# Designing an antibody Fv against CbiG, one substitution at a time

How can an antibody grip a surface that is greasy in some places and polar in others? Nonpolar side chains need a close fit, while polar groups need new partners to replace the water they shed. Our site poses both problems. It lies on the cobalamin biosynthesis protein CbiG from Lutibaculum baratangense, and spans a helix with polar side chains, strands bearing leucines, and loops carrying acidic residues.

The target sequence, possibly a single domain of the protein: MTPMPEDRLIVAAGFGMRREVGTSELVALFNSALAQSGLERDAISCFATLTDRTALPAFRAAVIHFGAATRIVTRGEMARVKHRIVTHSPEVERLYGVGSVAEAVALIAAGSDSQILLPRIVSPAATCALAAPPA

The starting Fv: VH: QVQLQESGGGLVNLGGSMTLSCVASGFSIRYLVMSWVRQTPEKTLELVAAISPGGKLTYYPDTLKGRVTISRDNAKKTLYLQMSSLNFEDTALYYCARPVLAPNNEAYWGQGTTVTVSS VL: DIELTQSPPSLPVSLGDQVSISCRSSQSLSYEYAPDLLHWYLQKPGQSPKLVIYKVSNRASGVPDRFSGSGSGTDFTLKISRVAAEDLGLYFCSQSLSLPTTFGSGTKLEIK

Modelled complex:
């Protein structure tokens, strides 16, 4: 009797962040993303954010805390997924050209045909979304 | 279009064993927590088992641990429930369920498969 | 496990009545940066449960606006402002914050 092979999940977590965000806020926000999606931590293959946010101390500390790989996303890359964004913030659209940074960077990190698994969720200084390849 | 279909129920002897199956059609279960929930003759809903999307975490009520096993095959869009040492209290309508989850915040239950334990 | 206690267990009504069903959780369902993951199902006779309200207060697709939900933490309420015949059946609350998912004891909405 051969056991069924485990199915590895490859899900990207995308983050939008203000520069003042704290580490504990990001940890709590990501844990909320897991609770709301029903995904286990091992399903999340990387944390993604914009180029100019990847050096934030809070982001780097959260990456270390969870042992996550990172994916740096450019503004040009975000433009390619504008049509797949499900949460639209007018302020974010004015600043970044997409309705949600978190959703856009998650979609880019998850691949060209990716889909949203968890639409943007918010905390005071950050946002998070989850995306994955087509099921 | 979107459907969960349970099978494998029926009449089973006291102390016996059986395996229930659930096949999803019209959607993938790959990223979803999946559950077996039973409804007793008194209409009480009881979780029987739940399994994480990757199959790594499984959850059982204390009263069922040791005689119930949930498993999944995401490639076949199929969920399984193995039960052993069946007793009269296991007589119920067994549902396969997709819980309320993003992105659509939808929940689906199958039509259920009846298990009847007899002596 | 998180226990959910519903009251009343039976709720006889006349059509057109306004009714409330209560669900109390043994532990707070509040979670930082998340809505409370408390949901309501209706099971009509001979049917599988169907989602009515998700995440406390959001109506599922096709659910009329006479249904509303409220509450937070440990105390939650489903209200039906004008009960119609199609609203009769068994109501269950359910939480999805913590595995295993658990269900309330049920409330039967029926004609007097």
């Amino acid at each position: 009797m051969t056991p069924m092979p485990e199915d590895r999940l490859i899900v990207a977590a995308g983050f939008g962040m203000r520069r003042e965000v704290g580490t504990s806020e990001l940890v709590a926000l990501f844990n909320s993303a897991l609770a709301q999606s029903g995904l286990e931590r091992d399903a999340i293959s990387c944390f993604a954010t914009l180029t100019d946010r990847t050096a934030l101390p809070a982001f780097r500390a959260a990456v270390i805390h969870f042992g996550a790989a990172t994916r740096i996303v450019t503004r040009g890359e975000m433009a390619r997924v504008k049509h797949r964004i499900v949460t639209h913030s007018p302020e974010v659209e004015r600043l970044y050209g997409v309705g949600s940074v978190a959703e856009a960077v998650a979609l880019i990190a998850a691949g060209s045909d990716s889909q949203i698994l968890l639409p943007r969720i918010v905390s005071p200084a950050a946002t998070c979304a989850l995306a994955a390849p087509p099921a | 279009q979107v459907q969960l279909q349970e099978s494998g129920g029926g009449l089973v002897n006291l102390g016996g064993s059986m395996t229930l199956s659930c096949v999803a059609s019209g959607f993938s279960i790959r990223y979803l927590v999946m559950s077996w929930v039973r409804q007793t003759p008194e209409k009480t809903l009881e979780l029987v088992a739940a399994i994480s999307p990757g199959g790594k975490l499984t959850y059982y009520p204390d009263t069922l641990k040791g005689r119930v096993t949930i498993s999944r095959d995401n490639a076949k869009k199929t969920l399984y429930l193995q039960m052993s040492s069946l007793n009269f209290e296991d007589t119920a309508l067994y549902y396969c369920a997709r819980p309320v989850l993003a992105p659509n915040n939808e929940a689906y239950w199958g039509q259920g498969t009846t298990v009847t334990v007899s002596s | 496990d998180i226990e959910l206690t519903q009251s009343p267990p039976s709720l006889p009504v006349s059509l057109g009545d306004q009714v409330s069903i209560s669900c109390r959780s043994s532990q707070s369902l509040s979670y930082e940066y998340a809505p409370d993951l408390l949901h309501w199902y209706l099971q009509k006779p001979g049917q599988s449960p169907k989602l009515v309200i998700y995440k406390v207060s959001n109506r599922a697709s096709g659910v009329p606006d006479r249904f509303s939900g409220s509450g937070s933490g440990t105390d939650f309420t489903l209200k039906i402002s004008r009960v119609a015949a199609e609203d009769l059946g068994l109501y269950f609350c359910s939480q999805s914050l913590s595995l295993p998912t658990t269900f309330g004891s049920g409330t039967k909405l029926e004609i007097k």

Binder residues are marked VH or VL and numbered sequentially along each chain, without an antibody numbering scheme. Every structure and binding outcome here is computed, and none comes from a measurement. Each round changes the running best, which at first is the starting Fv.

## Round 1: VH P103N

VH Pro103, in CDR-H3, rests against target Leu117. What happens to binding in the P103N variant?

It likely goes down sharply, and the variant has no reliable modelled pose. Asparagine offers a polar amide to a greasy neighbour, and the loop probably misses the constraint of the proline ring.

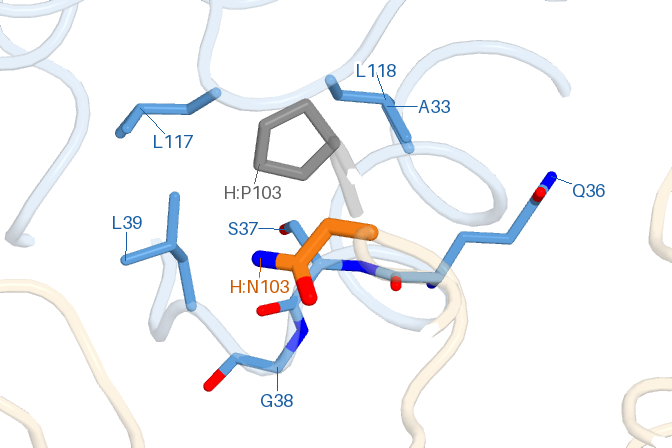
VH P103N, laid onto the earlier pose near target Leu117 and Leu118, with the old side chain gray, the new one orange and target residues blue. These views use one predicted model apiece and draw its polar contacts as dashes; a bond that most other predictions lack is treated as absent in the text.

## Round 2: VH S28D

VH Ser28, in CDR-H1, touches target Ala135. If we make S28D, do we lose affinity?

Yes, predicted affinity falls. Aspartate only grazes Ala135, and VH Arg30 loses its hydrogen bond to the backbone of target Arg8. A carboxylate probably gains too little beside an alanine to offset that disturbance.

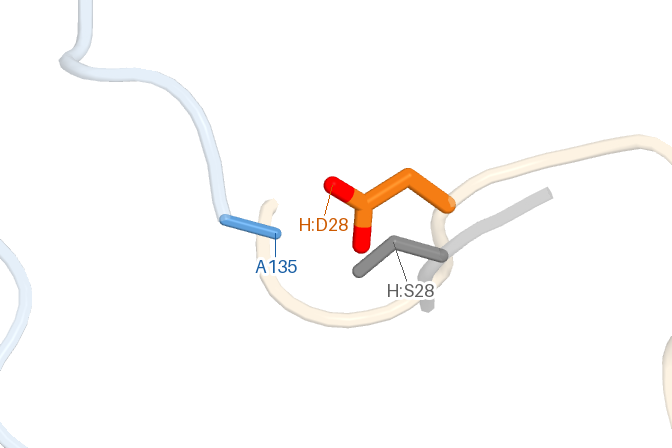
VH S28D beside target Ala135.

## Round 3: VL K55Y

VL Lys55, in CDR-L2, just reaches target Gln36. Is the K55Y variant a stronger binder than the running best?

No, it is predicted to be far weaker, and its placement is uncertain. So light a contact hardly explains the loss, though a rigid ring may not fit where a flexible lysine does.

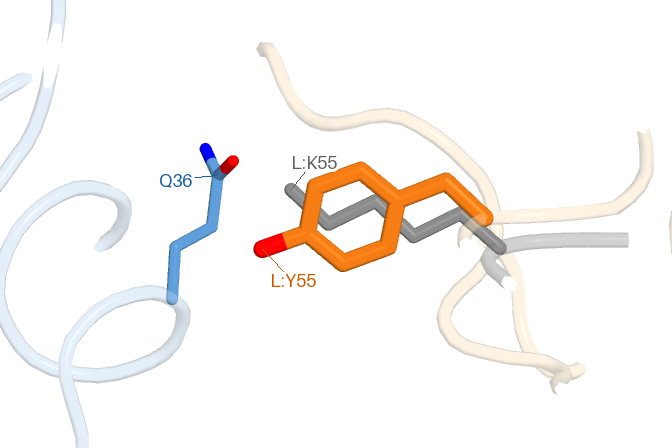
VL K55Y beside target Gln36.

## Round 4: VL Y33H

VL Tyr33, in CDR-L1, lies against target Glu25, Ala28, Leu29, Ser123 and Pro124, and makes a backbone hydrogen bond with target Ser32. What happens to binding in the Y33H variant?

It likely drops steeply, with no dependable pose to inspect. Histidine is aromatic too, but its smaller, more polar ring probably cannot fill the space between the helix and Pro124.

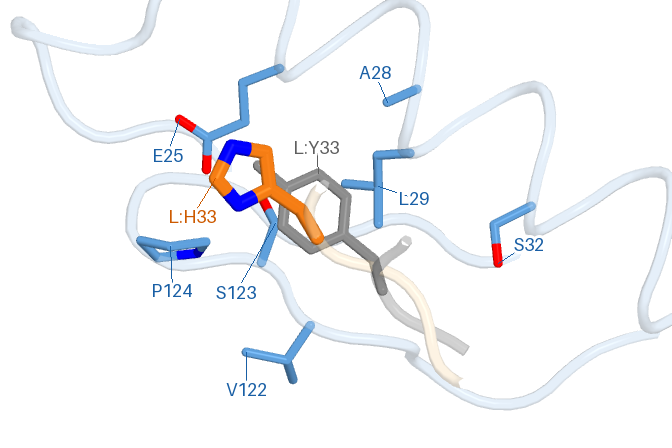
VL Y33H among target Glu25, Ala28, Leu29, Ser32 and Pro124.

## Round 5: VL A34L

Next door, VL Ala34 brushes target Ser32 and Gln36. If we make A34L, do we lose affinity?

Yes, predicted affinity falls a long way, and the complex cannot be modelled with confidence. Leucine may be too bulky here, and it offers no hydrogen bond to these polar neighbours.

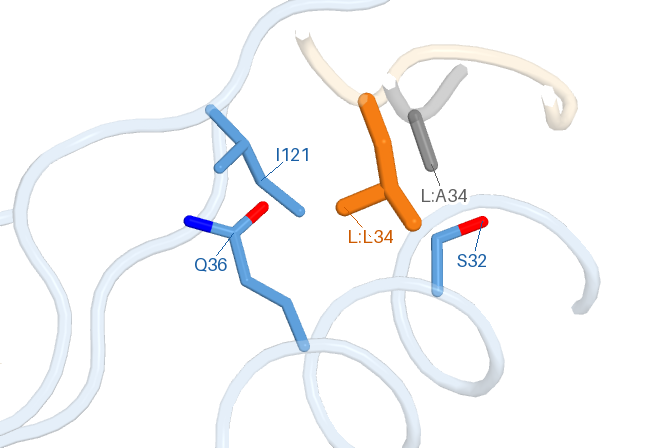
VL A34L near target Ser32, Gln36 and Ile121.

## Round 6: VH R30L

VH Arg30, in CDR-H1, forms a salt bridge with target Asp7 and a hydrogen bond to the backbone of target Arg8. Is the R30L variant a stronger binder than the running best?

No, it is predicted to be about equivalent, so arginine stays. Leucine settles against target Leu9 and Ala135, while VH Asn74 loses its hydrogen bond to Asp7. Nonpolar packing appears to make up for the lost polar bonds.

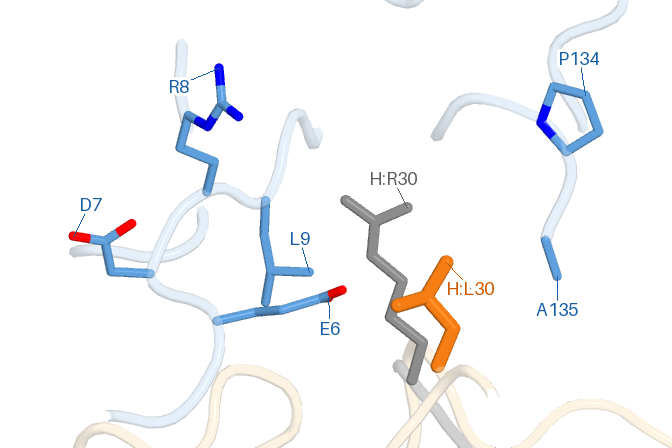
VH R30L near target Asp7, Arg8, Leu9 and Ala135.

## Round 7: VH P103V

Valine is nonpolar and close in size to VH Pro103, which touches target Leu117. What happens to binding in the P103V variant?

It likely goes down heavily, and no trustworthy pose emerges. A greasy side chain is apparently not enough, which suggests that proline's shape or its hold on the backbone matters.

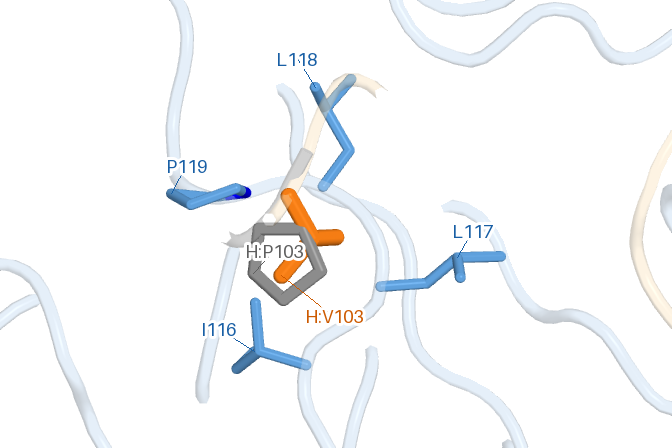
VH P103V near target Leu117, Leu118 and Pro119.

## Round 8: VL Y33E

This substitution puts a carboxylate in place of the VL Tyr33 ring, which spans from the target helix to Pro124. If we make Y33E, do we lose affinity?

Yes, the predicted loss is large, and the pose is unreliable. Like histidine, glutamate gives up much of the ring's surface, and target Glu25 may also repel it.

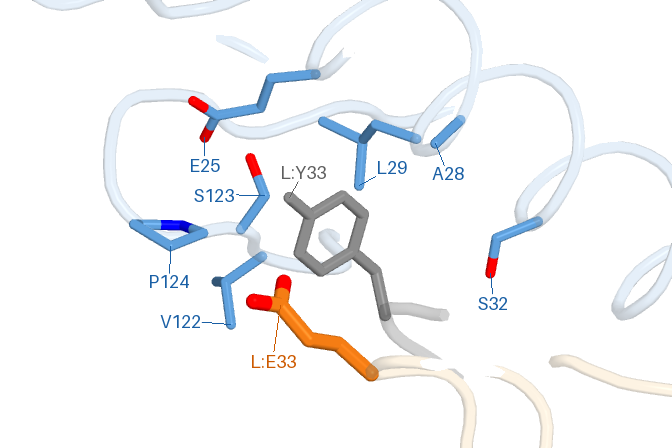
VL Y33E, laid onto the earlier pose among target Glu25, Leu29, Ser32 and Pro124.

## Round 9: VL A34T

We return to VL Ala34 and its faint contact with target Ser32 and Gln36. Is the A34T variant a stronger binder than the running best?

Yes, it is predicted to be far stronger, and it becomes the running best. Threonine hydrogen-bonds to Ser32 and sits against Gln36. Comparing it with leucine suggests that this spot has room for only a little more bulk and rewards a hydroxyl.

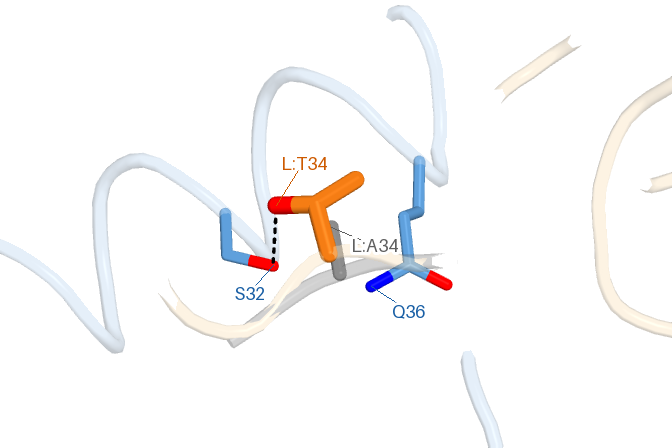
VL A34T beside target Ser32 and Gln36.

## Round 10: VH P103N

With VL Thr34 in place, VH Pro103 touches target Pro119 as well as Leu117. What happens to binding in the P103N variant now?

It likely goes down sharply again. Asparagine keeps no lasting contact with the target. VH Ala102 leaves target Leu118 and VH Ser52 loses its hydrogen bond to target Glu40, although VH Tyr31 gains contact with target Pro133. The loss at neighbouring Ala102 fits the idea that proline positions the loop.

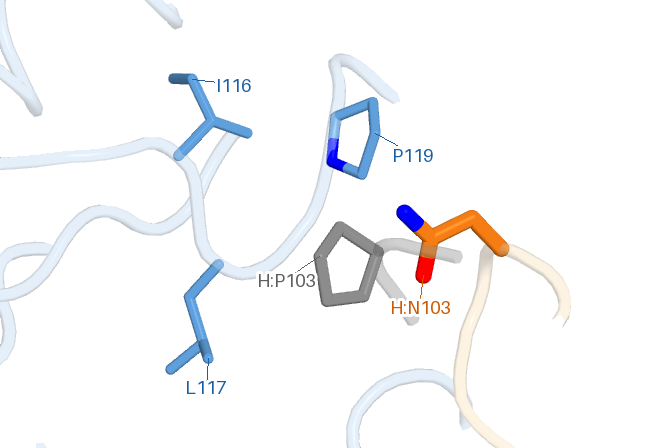
VH P103N near target Ile116, Leu117 and Pro119.

## Round 11: VH Y31A

VH Tyr31, in CDR-H1, covers target Leu9, Val11, Leu117, Ala132 and Ala135, and hydrogen-bonds to the backbone of target Pro133. If we make Y31A, do we lose affinity?

Yes, predicted affinity falls. Alanine only skims target Leu9, Leu39 and Leu117, and the bond from VH Ser52 to target Glu40 goes too. VH Leu57 and VL Leu37 pick up contacts, but these apparently cannot replace a ring that covers a greasy patch and bonds at its edge.

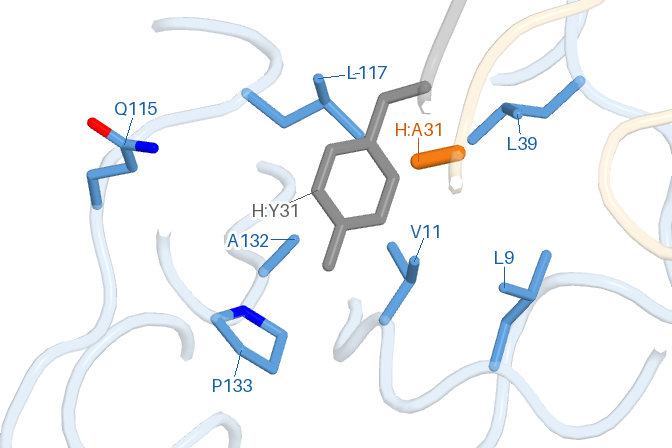
VH Y31A near target Leu9, Val11, Leu117, Ala132 and Pro133.

## Round 12: VH L101F

VH Leu101, in CDR-H3, lies against target Ser37. Is the L101F variant a stronger binder than the running best?

Yes, it is predicted to be stronger, and the new running best carries VL A34T + VH L101F. Phenylalanine covers both Ser37 and target Gly38, probably because glycine leaves the backbone open to a flat ring.

Other shifts may contribute. VH Gly54 gains a backbone hydrogen bond with target Asp7, VH Arg30 presses against that aspartate, and VH Leu57 meets target Glu40. Meanwhile VH Tyr31 lets go of target Val11, and VH Pro103 of target Pro119.

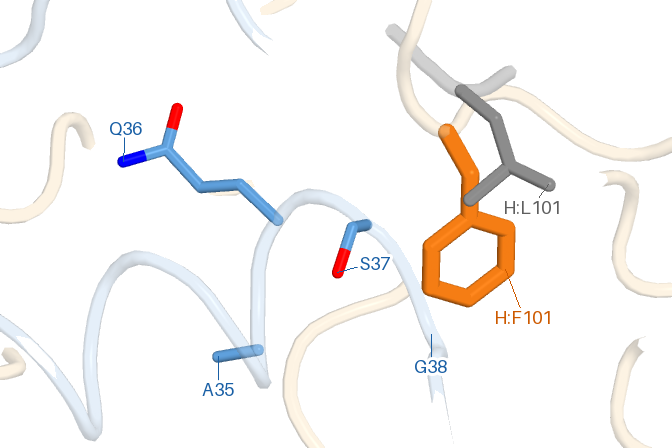
VH L101F beside target Gln36, Ser37 and Gly38.

## Round 13: VH P103A

In this design, VH Pro103 still rests on target Leu117. What happens to binding in the P103A variant?

It likely goes down, even though alanine makes a backbone hydrogen bond with Leu117 and touches target Pro119. Farther away, VH Gly54 loses its bonds to target Asp7 and Glu40, and VH Arg30 loses its packing against Asp7. A small side chain seems easier to accommodate than valine or asparagine, but it probably cannot hold the loop as proline does.

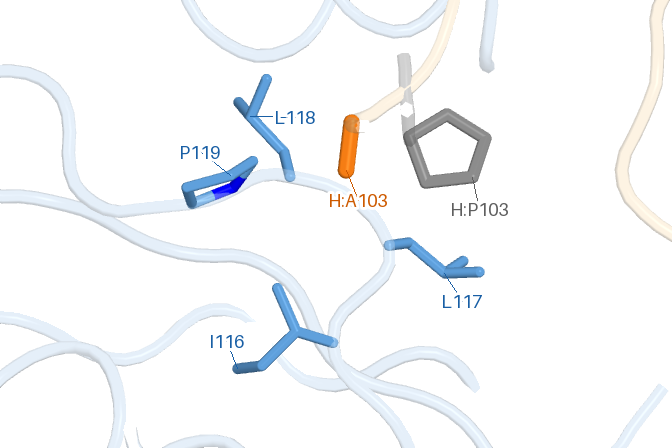
VH P103A near target Leu117, Leu118 and Pro119.

## Round 14: VL S96L

VL Ser96, in CDR-L3, has no consistent contact with the target. If we make S96L, do we lose affinity?

No, predicted affinity is about the same, and serine stays. Leucine does not engage the target either, which probably explains the indifference. VH Gly54 and VH Lys56 lose contacts with target Glu40 at no evident cost.

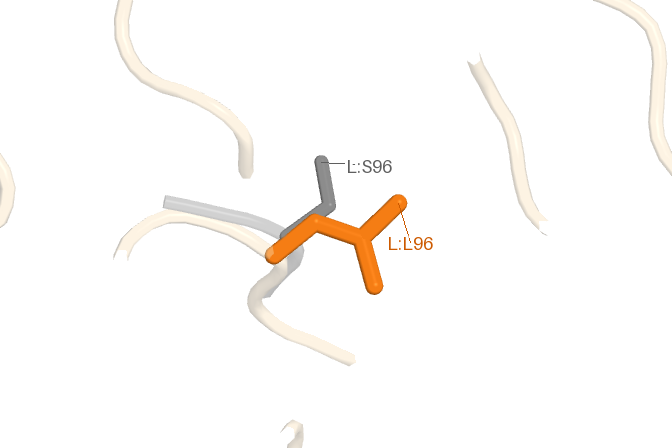
VL S96L, with no target residue close enough to draw.

## Round 15: VH G55Q

VH Gly55, in CDR-H2, sits at the edge of contact with target Glu6 and Glu40. Is the G55Q variant a stronger binder than the running best?

No, the prediction is roughly level, so glycine stays. Glutamine only brushes Glu40. Target Asp7 loses its salt bridge with VH Arg30 and its backbone bond with VH Gly54, which suggests, as R30L did, that these polar links are dispensable.

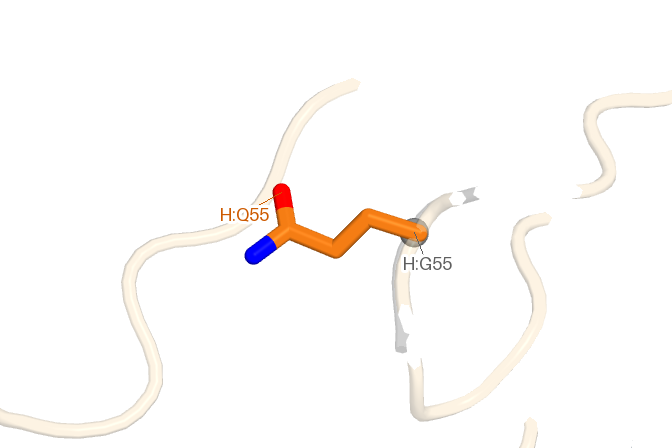
VH G55Q, with no target residue near enough to show.

## Round 16: VH P103N

Asparagine now replaces VH Pro103, the partner of target Leu117, in a design carrying both VL Thr34 and VH Phe101. What happens to binding in this variant?

It likely falls far once more. Asparagine finds no stable partner, VH Gly54 loses its bonds to target Asp7 and Glu40, and VH Lys56 leaves Glu40. New contacts from VH Ser28 and VH Tyr31 do not compensate. The same result in three backgrounds suggests that the loop's need for proline persists as its surroundings change.

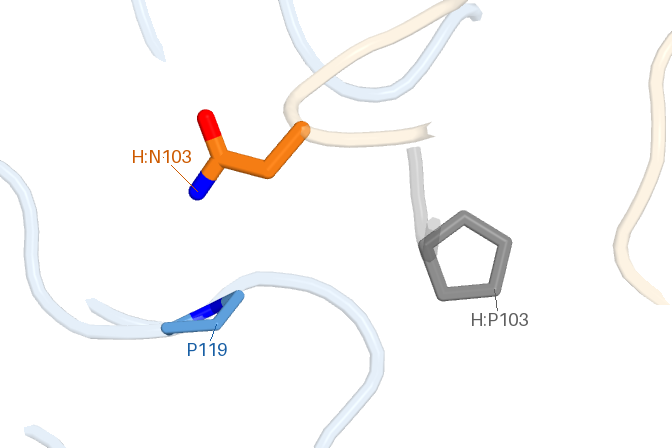
VH P103N near target Pro119, with the old binder laid onto the new pose.

## The resulting design

The best design overall is VL A34T + VH L101F. It is predicted to bind far better than the starting Fv, and its interface is modelled with confidence.

Its sequence: VH: QVQLQESGGGLVNLGGSMTLSCVASGFSIRYLVMSWVRQTPEKTLELVAAISPGGKLTYYPDTLKGRVTISRDNAKKTLYLQMSSLNFEDTALYYCARPVFAPNNEAYWGQGTTVTVSS VL: DIELTQSPPSLPVSLGDQVSISCRSSQSLSYEYTPDLLHWYLQKPGQSPKLVIYKVSNRASGVPDRFSGSGSGTDFTLKISRVAAEDLGLYFCSQSLSLPTTFGSGTKLEIK

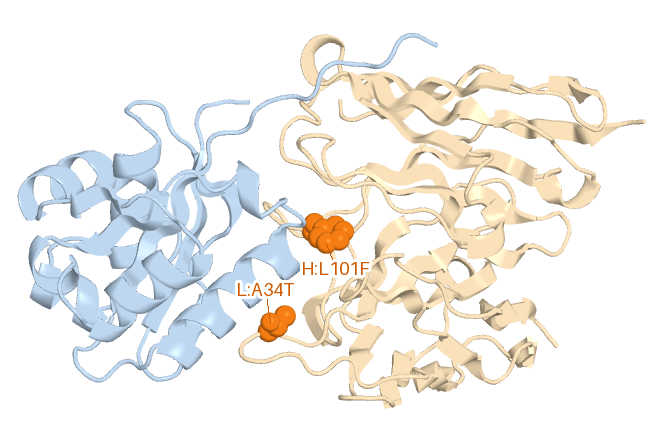
The whole final complex, with the target pale blue, the binder pale orange and the side chains of VL A34T + VH L101F as orange spheres.

## What this target wants from a binder

Along the target helix, the predictions favor a large aromatic ring at VL Tyr33, reaching from Leu29 to Pro124, and a small hydrogen-bonding side chain at VL Thr34, facing Ser32 and Gln36. They also favor keeping VL Lys55, which hydrogen-bonds to Gln36 in the final model. Just past the helix, the flat ring of VH Phe101 suits target Ser37 and Gly38.

On the greasy patch around target Leu9 and Leu117, the predictions favor the broad ring of VH Tyr31 and the rigid VH Pro103, which none of the tested replacements matches. The polar links to target Asp7 look more negotiable: VH position 30 accepts arginine or leucine, and the substitutions at VH Gly55 and VL Ser96 make little predicted difference.

The predictions argue against shrinking either tyrosine, replacing the proline, putting leucine at VL position 34 or tyrosine at VL position 55, and placing an acid at VH position 28 or VL position 33.